Q: The target is a cyclophilin-like domain-containing protein from Uliginosibacterium, possibly just one domain of it: MKIRLLIHGQVIPATLYDNSSARDFYTMLPLTLALEDYAATEKIGYPPRKLDTTAAPEGHAPAVGDITYYAPWGNLALFHKGFRYSSGLVSLGKIESGVELLRLSGKVAVVVERVE

The starting design is a nanobody: QVQLQESGGGLVQAGGSLRLSCTTSGFASRFDIDSWFRQAPGEEREFVGAINLDGDYTDYADSVEGRFTISRDNAKNTFYLQMNSLKTEDTAVYYCARTVGIRDFRRITEEDGVWGQGTQVTVSS

Predicted starting complex, target first:
Amino acid sequence: MKIRLLIHGQVIPATLYDNSSARDFYTMLPLTLALEDYAATEKIGYPPRKLDTTAAPEGHAPAVGDITYYAPWGNLALFHKGFRYSSGLVSLGKIESGVELLRLSGKVAVVVERVE
Amino acid sequence: QVQLQESGGGLVQAGGSLRLSCTTSGFASRFDIDSWFRQAPGEEREFVGAINLDGDYTDYADSVEGRFTISRDNAKNTFYLQMNSLKTEDTAVYYCARTVGIRDFRRITEEDGVWGQGTQVTVSS
Repeated sequence: MKIRLLIHGQVIPATLYDNSSARDFYTMLPLTLALEDYAATEKIGYPPRKLDTTAAPEGHAPAVGDITYYAPWGNLALFHKGFRYSSGLVSLGKIESGVELLRLSGKVAVVVERVE
Repeated sequence: QVQLQESGGGLVQAGGSLRLSCTTSGFASRFDIDSWFRQAPGEEREFVGAINLDGDYTDYADSVEGRFTISRDNAKNTFYLQMNSLKTEDTAVYYCARTVGIRDFRRITEEDGVWGQGTQVTVSS
């Protein structure tokens, strides 16, 4: 499933995987999210509702460009640096290019939309 | 500056039940994960389970799944461990802990968060 992130008029192409949590996220698009820095590894934002994670694996080890959902806090996490295995982290997809735009410090609004 | 205090430990027969409480001071944030660990003599401290601020996400070690339940009462700044169908292998000192912003809450050290003093649970056969 093709999506894009829009940050200050810049387009970031991404792909969602074919899993139930990623499909649940896809159904709520388009979204505007307020992203903020977390742990120097990721930008996080809160979707309008929690995702369905009942079929998700127990956890995930995030890599650069991963689009994920962290079930314990109910946030999306867009990784621009890797981190060790985390229980409750769900892999949704991957940023194809432009991950460096997430490394700029500070809060930022992002629009997430389907690519048709 | 958060302080945690366990209570409710004691001696119980195998197959019995016991409820532990952890009273917390200070305000919780959405990034807090509250957890229970246990340590038997001569063993490393072992993850038992965790709960998020809202109480709608819980996680349990395989050894206690189906027997133990974690819950919370935010009005009382307290979270609980309900232990059912206790086994002699459950004998340990039980610790509550709070961590902030640590996603690998199963594998935290004494330096990663705030810990209680511990409460002894002894399960006799």

How does it sit on the target?

A: All structures and binding effects here are computed, not measured. Numbering runs sequentially along each chain, without an antibody scheme.

In CDR1, R30 rests on target Y46, and F31 on target Y38, I44 and W73. In CDR2, N52 hydrogen-bonds to the backbone of target P72, Y57 lies against target A71 and P72, and D54 and D56 form salt bridges with target K50. In CDR3, R103 pairs with target E42 amid the target's aromatic Y70, W73, F79 and F83, while D104 and R106 pair with target R84 and E58 respectively.

Q: What does the first trial, N52M in CDR2, do?

A: Predicted binding is reduced, so the start remains the parent sequence, the best design so far. The variant cannot be placed reliably. Methionine lacks the amide that bonds to the backbone of target P72, a plausible cause.

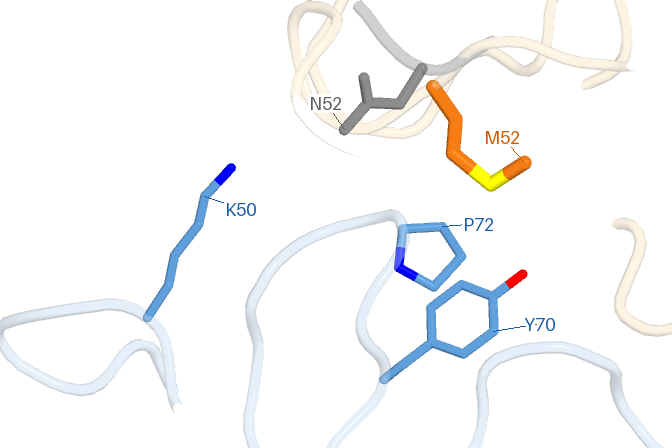
N52M laid onto the parent's pose, with the old side chain gray, the new one orange, and target K50, Y70 and P72 blue. Only one of the repeated predictions is pictured each time, with dashes for its possible hydrogen bonds; a bond that most other predictions lack is treated as absent in the text.

Q: And D32S, in CDR1?

A: This is a better predicted binder and becomes the parent sequence. Either residue only grazes target W73, but binder R30 gains a hydrogen bond to that tryptophan's backbone. A smaller, uncharged residue may help indirectly, by letting the loop settle differently.

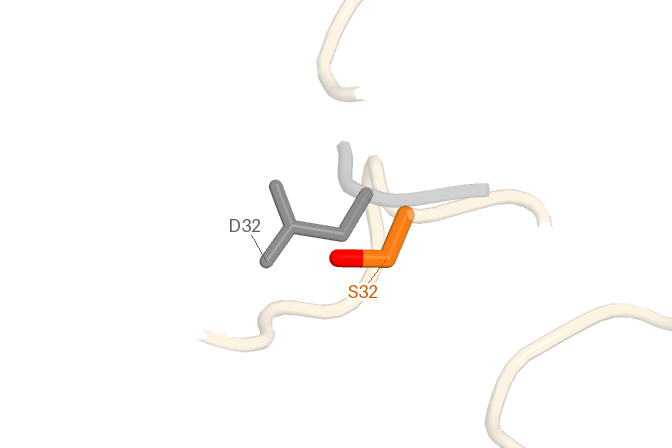
D32S, with no target residue near enough to be drawn.

Q: How does I102Y in CDR3 fare?

A: It is predicted to boost binding and is carried forward. Isoleucine brushes target Y38, Y70 and W73, whereas tyrosine brushes only W73, and the new hydrogen bond from binder R30 disappears. These contacts do not explain the gain.

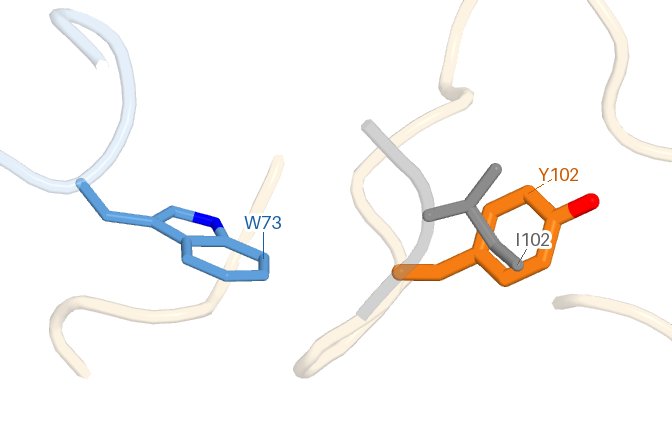
I102Y beside target W73.

Q: What about D104Q in the same loop?

A: The predicted effect is negative, and D104 stays. Glutamine lies against target F83 and R84 and hydrogen-bonds to target S86 and the Y85 backbone. However, the salt bridge to R84 goes, as does the packing of binder R103 against F83. The neutral contacts apparently cannot repay those losses.

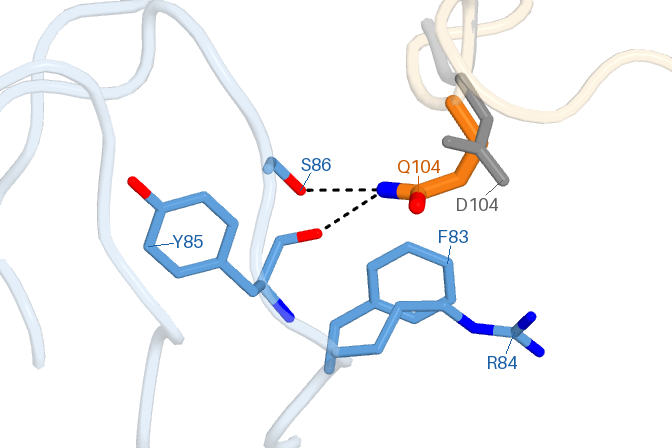
D104Q with target F83, R84, Y85 and S86.

Q: What happens with F31L in CDR1?

A: Predicted binding is essentially unchanged, so the parent sequence stands. Leucine keeps the packing and backbone hydrogen bond that F31 now has with target W73, but loses target Y46. Binder I33 gains contact with W73, and binder R103 a backbone hydrogen bond to target Y38, which may compensate.

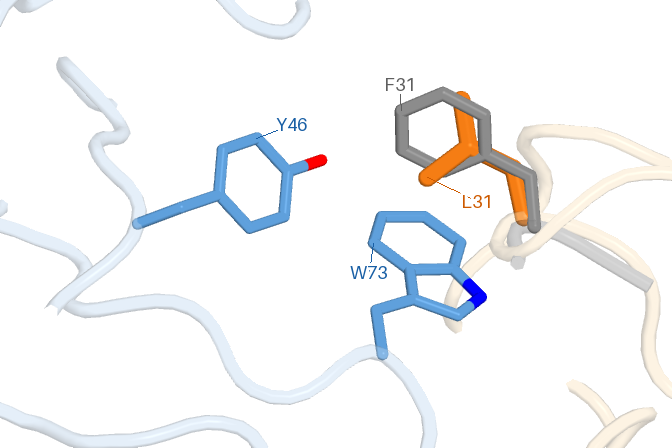
F31L with target Y46 and W73.

Q: And Y57H in CDR2?

A: It is a far poorer predicted binder and is dropped. Tyrosine covers target A71, P72 and G88 and hydrogen-bonds to the G88 backbone, while the histidine variant has no dependable pose. The smaller, more polar ring probably cannot span this patch.

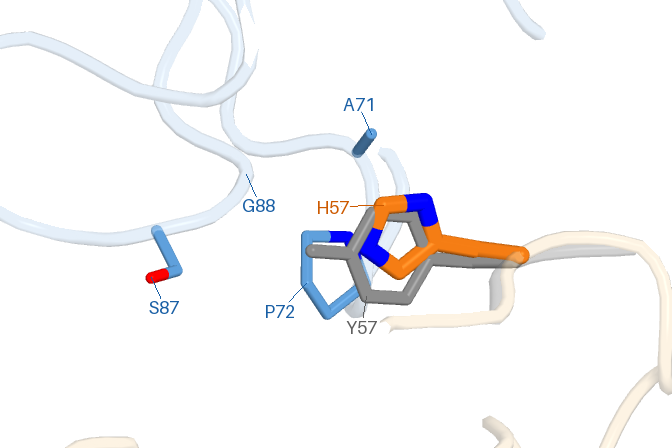
Y57H laid onto the parent's pose, with target A71, P72, S87 and G88.

Q: What comes of R107L in CDR3?

A: By the model, it is less likely to bind, so arginine remains. R107 only skims target Y85, leucine makes no consistent contact, and binder D56 loses its packing against target K50. Such marginal contacts at position 107 leave the cause unclear.

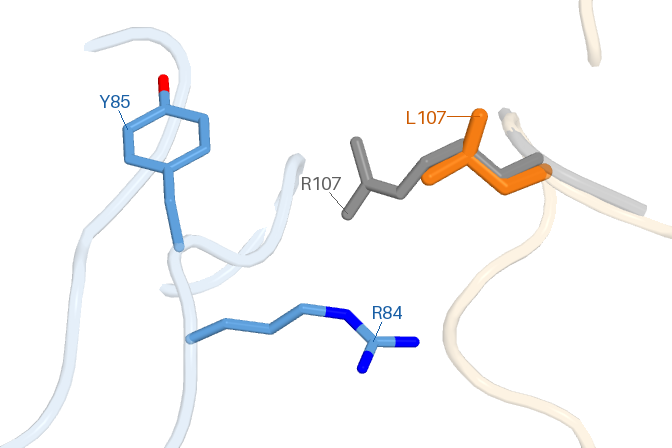
R107L near target R84 and Y85.

Q: How does the trial of D56Y in CDR2 go?

A: Predicted binding is sharply reduced, and the change is discarded. Tyrosine still lies against target K50 and adds a hydrogen bond to the target G74 backbone, but the salt bridges from both binder D56 and D54 vanish. Binder Y57 also loses its packing on target G88, and binder R106 loses a hydrogen bond to target S87 while gaining packing on target E58. Losing the charge pairing at K50 is probably the main cost.

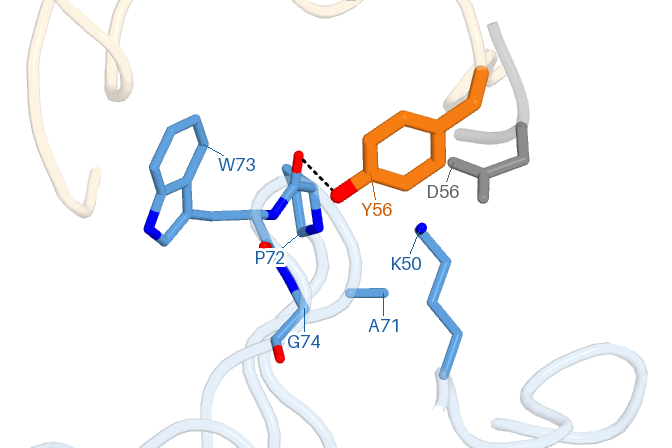
D56Y with target K50, A71, P72, W73 and G74.

Q: What does G101A do in CDR3?

A: It is predicted to diminish binding, so glycine is kept. Glycine lightly touches target Y38 and W73, while alanine makes a backbone hydrogen bond to Y38. That does not explain the loss, though the added methyl might restrict the loop's shape.

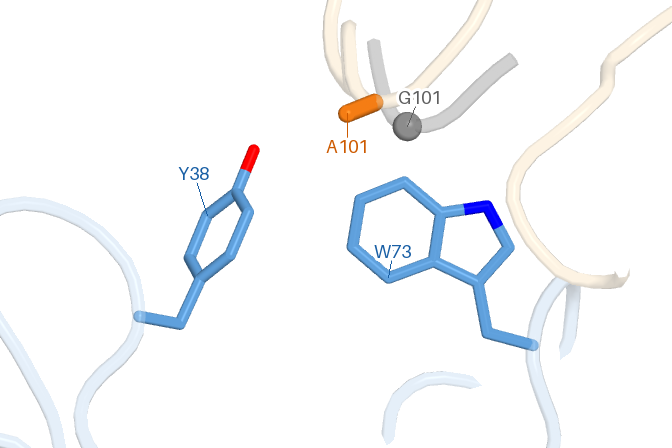
G101A with target Y38 and W73.

Q: And D56P in CDR2?

A: The predicted effect is strongly negative, and D56 stays. No trustworthy pose emerges. Proline cannot reproduce aspartate's salt bridge with target K50, and its rigid ring may also distort the loop.

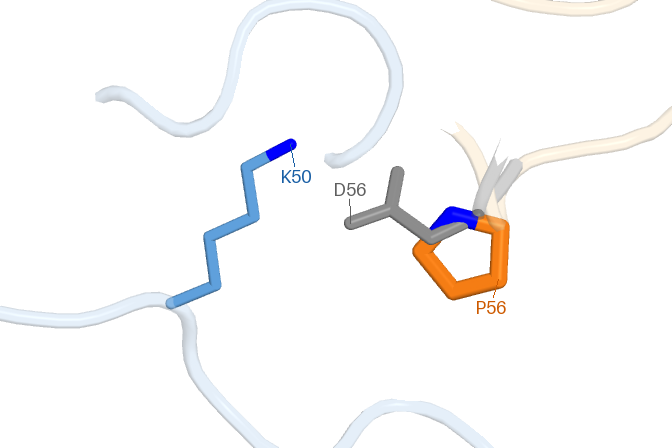
D56P laid onto the parent's pose, with target K50.

Q: What about F31R in CDR1?

A: Predicted binding is improved, making this the new parent sequence. Arginine retains the packing and backbone hydrogen bond with target W73 and gives up target Y46. Binder I33 gains contact with W73, and binder R103 a backbone hydrogen bond to target Y38. Leucine produces the same pattern without a gain, so contacts alone cannot explain it. Arginine's charge might suit the nearby target E36, although no salt bridge is modelled.

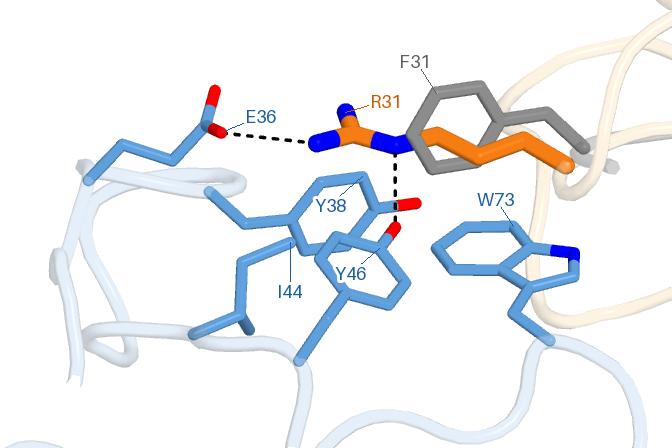
F31R with target E36, Y38, I44, Y46 and W73.

Q: How does R107E in CDR3 compare?

A: The predicted effect is about neutral, and the change is not adopted. In this parent, R107 sits near the like charge of target R84. Glutamate removes that possible repulsion but hardly reaches R84, perhaps too loose a contact to matter.

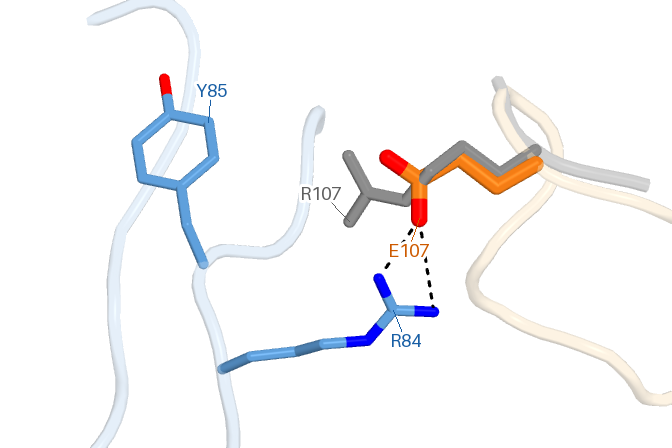
R107E near target R84 and Y85.

Q: And I33L in CDR1?

A: Predicted binding stays about level, so isoleucine remains. It rests against target P72 and W73, whereas leucine merely grazes P72. That packing therefore seems to contribute little.

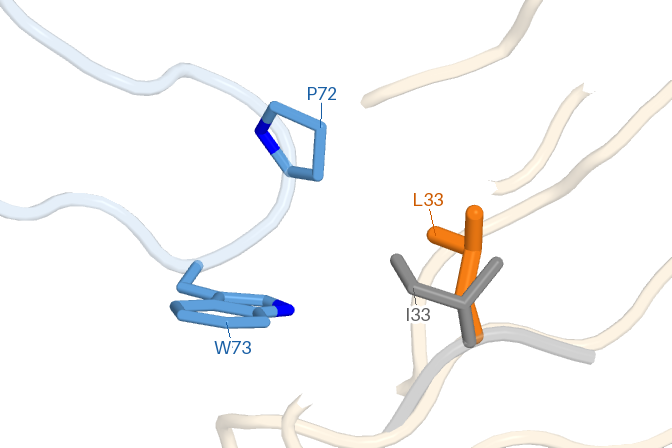
I33L with target P72 and W73.

Q: What follows from D56W in CDR2?

A: The model makes it far less likely to bind, and it is set aside. Tryptophan lies against target K50 and A71 but forms no salt bridge. Packing on target P72 is gained by binder F105 and lost by binder N52. As with tyrosine and proline, the missing negative charge is the likely problem.

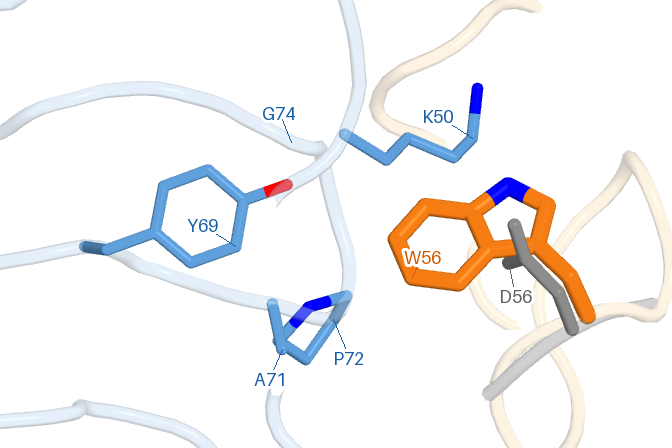
D56W with target K50, Y69, A71, P72 and G74.

Q: What does R107W in CDR3 give?

A: It is neither a better nor a poorer predicted binder, and the parent sequence holds. The like charge near target R84 goes, but tryptophan finds no lasting contact. This position looks peripheral, which leaves leucine's setback in an earlier parent unexplained.

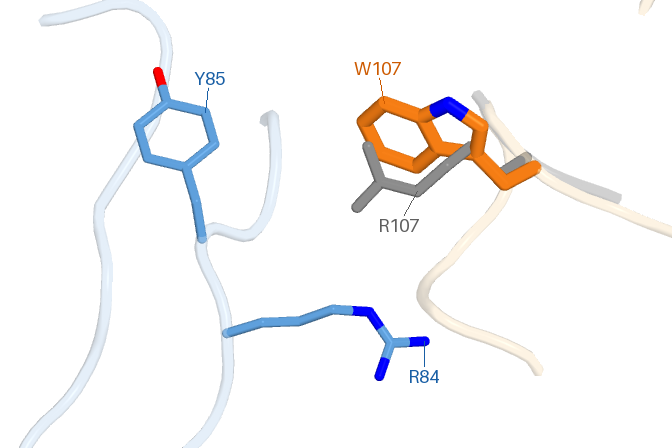
R107W near target R84 and Y85.

Q: And N52K in CDR2?

A: This is predicted to diminish binding greatly, so asparagine is retained. N52 both touches target P72 and hydrogen-bonds to its backbone, while the lysine variant has no reliable placement. Like methionine, lysine is probably a poor fit where a short amide sits, and it may also repel target K50.

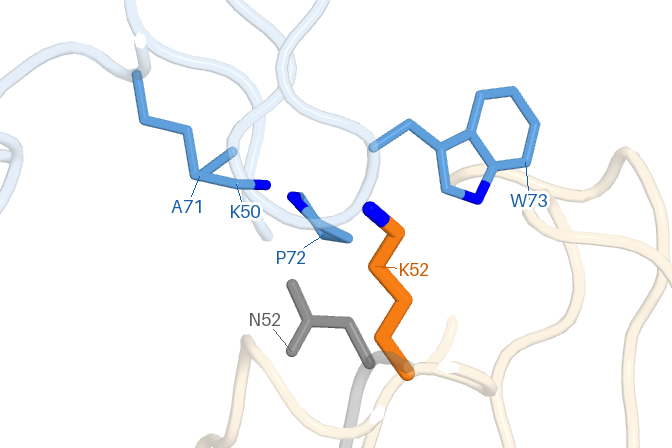
N52K laid onto the parent's pose, with target K50, A71, P72 and W73.

Q: Which design is best overall?

A: The one carrying F31R/D32S/I102Y, a far better predicted binder than the start, with a confidently modelled interface: QVQLQESGGGLVQAGGSLRLSCTTSGFASRRSIDSWFRQAPGEEREFVGAINLDGDYTDYADSVEGRFTISRDNAKNTFYLQMNSLKTEDTAVYYCARTVGYRDFRRITEEDGVWGQGTQVTVSS

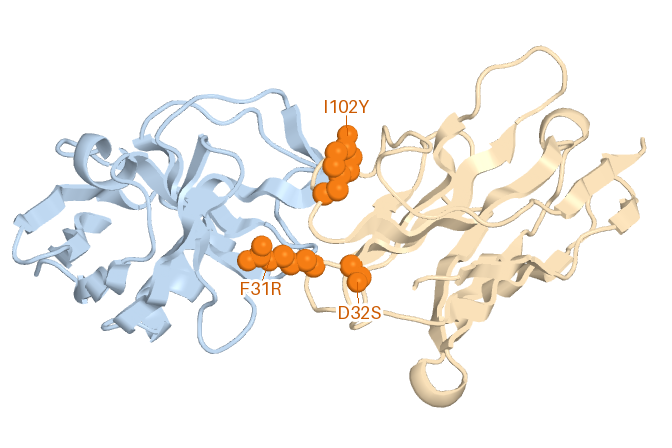
The whole final complex, with the target pale blue, the binder pale orange, and side chains that differ from the start as orange spheres.

Q: What does this target want from a binder?

A: The predictions favor a closely matched CDR2: a short amide at 52 for the backbone of target P72, aspartate at 56 alongside D54 for target K50, and tyrosine at 57 across target A71, P72 and G88.

In CDR3 they favor glycine at 101, tyrosine at 102, and aspartate at 104 facing target R84. Binder R103, among the target's aromatics and paired with its E42, looks central, and binder R106 pairs with target E58, though no trial tests either. Near target W73, CDR1 does best in the model with arginine at 31 and serine at 32.

Position 33 tolerates leucine, and 107 tolerates glutamate or tryptophan, though leucine is disfavored there. Above all, the predictions argue against long side chains at 52, histidine at 57, and trading the salt bridges at 56 or 104 for bulk or neutral hydrogen bonds.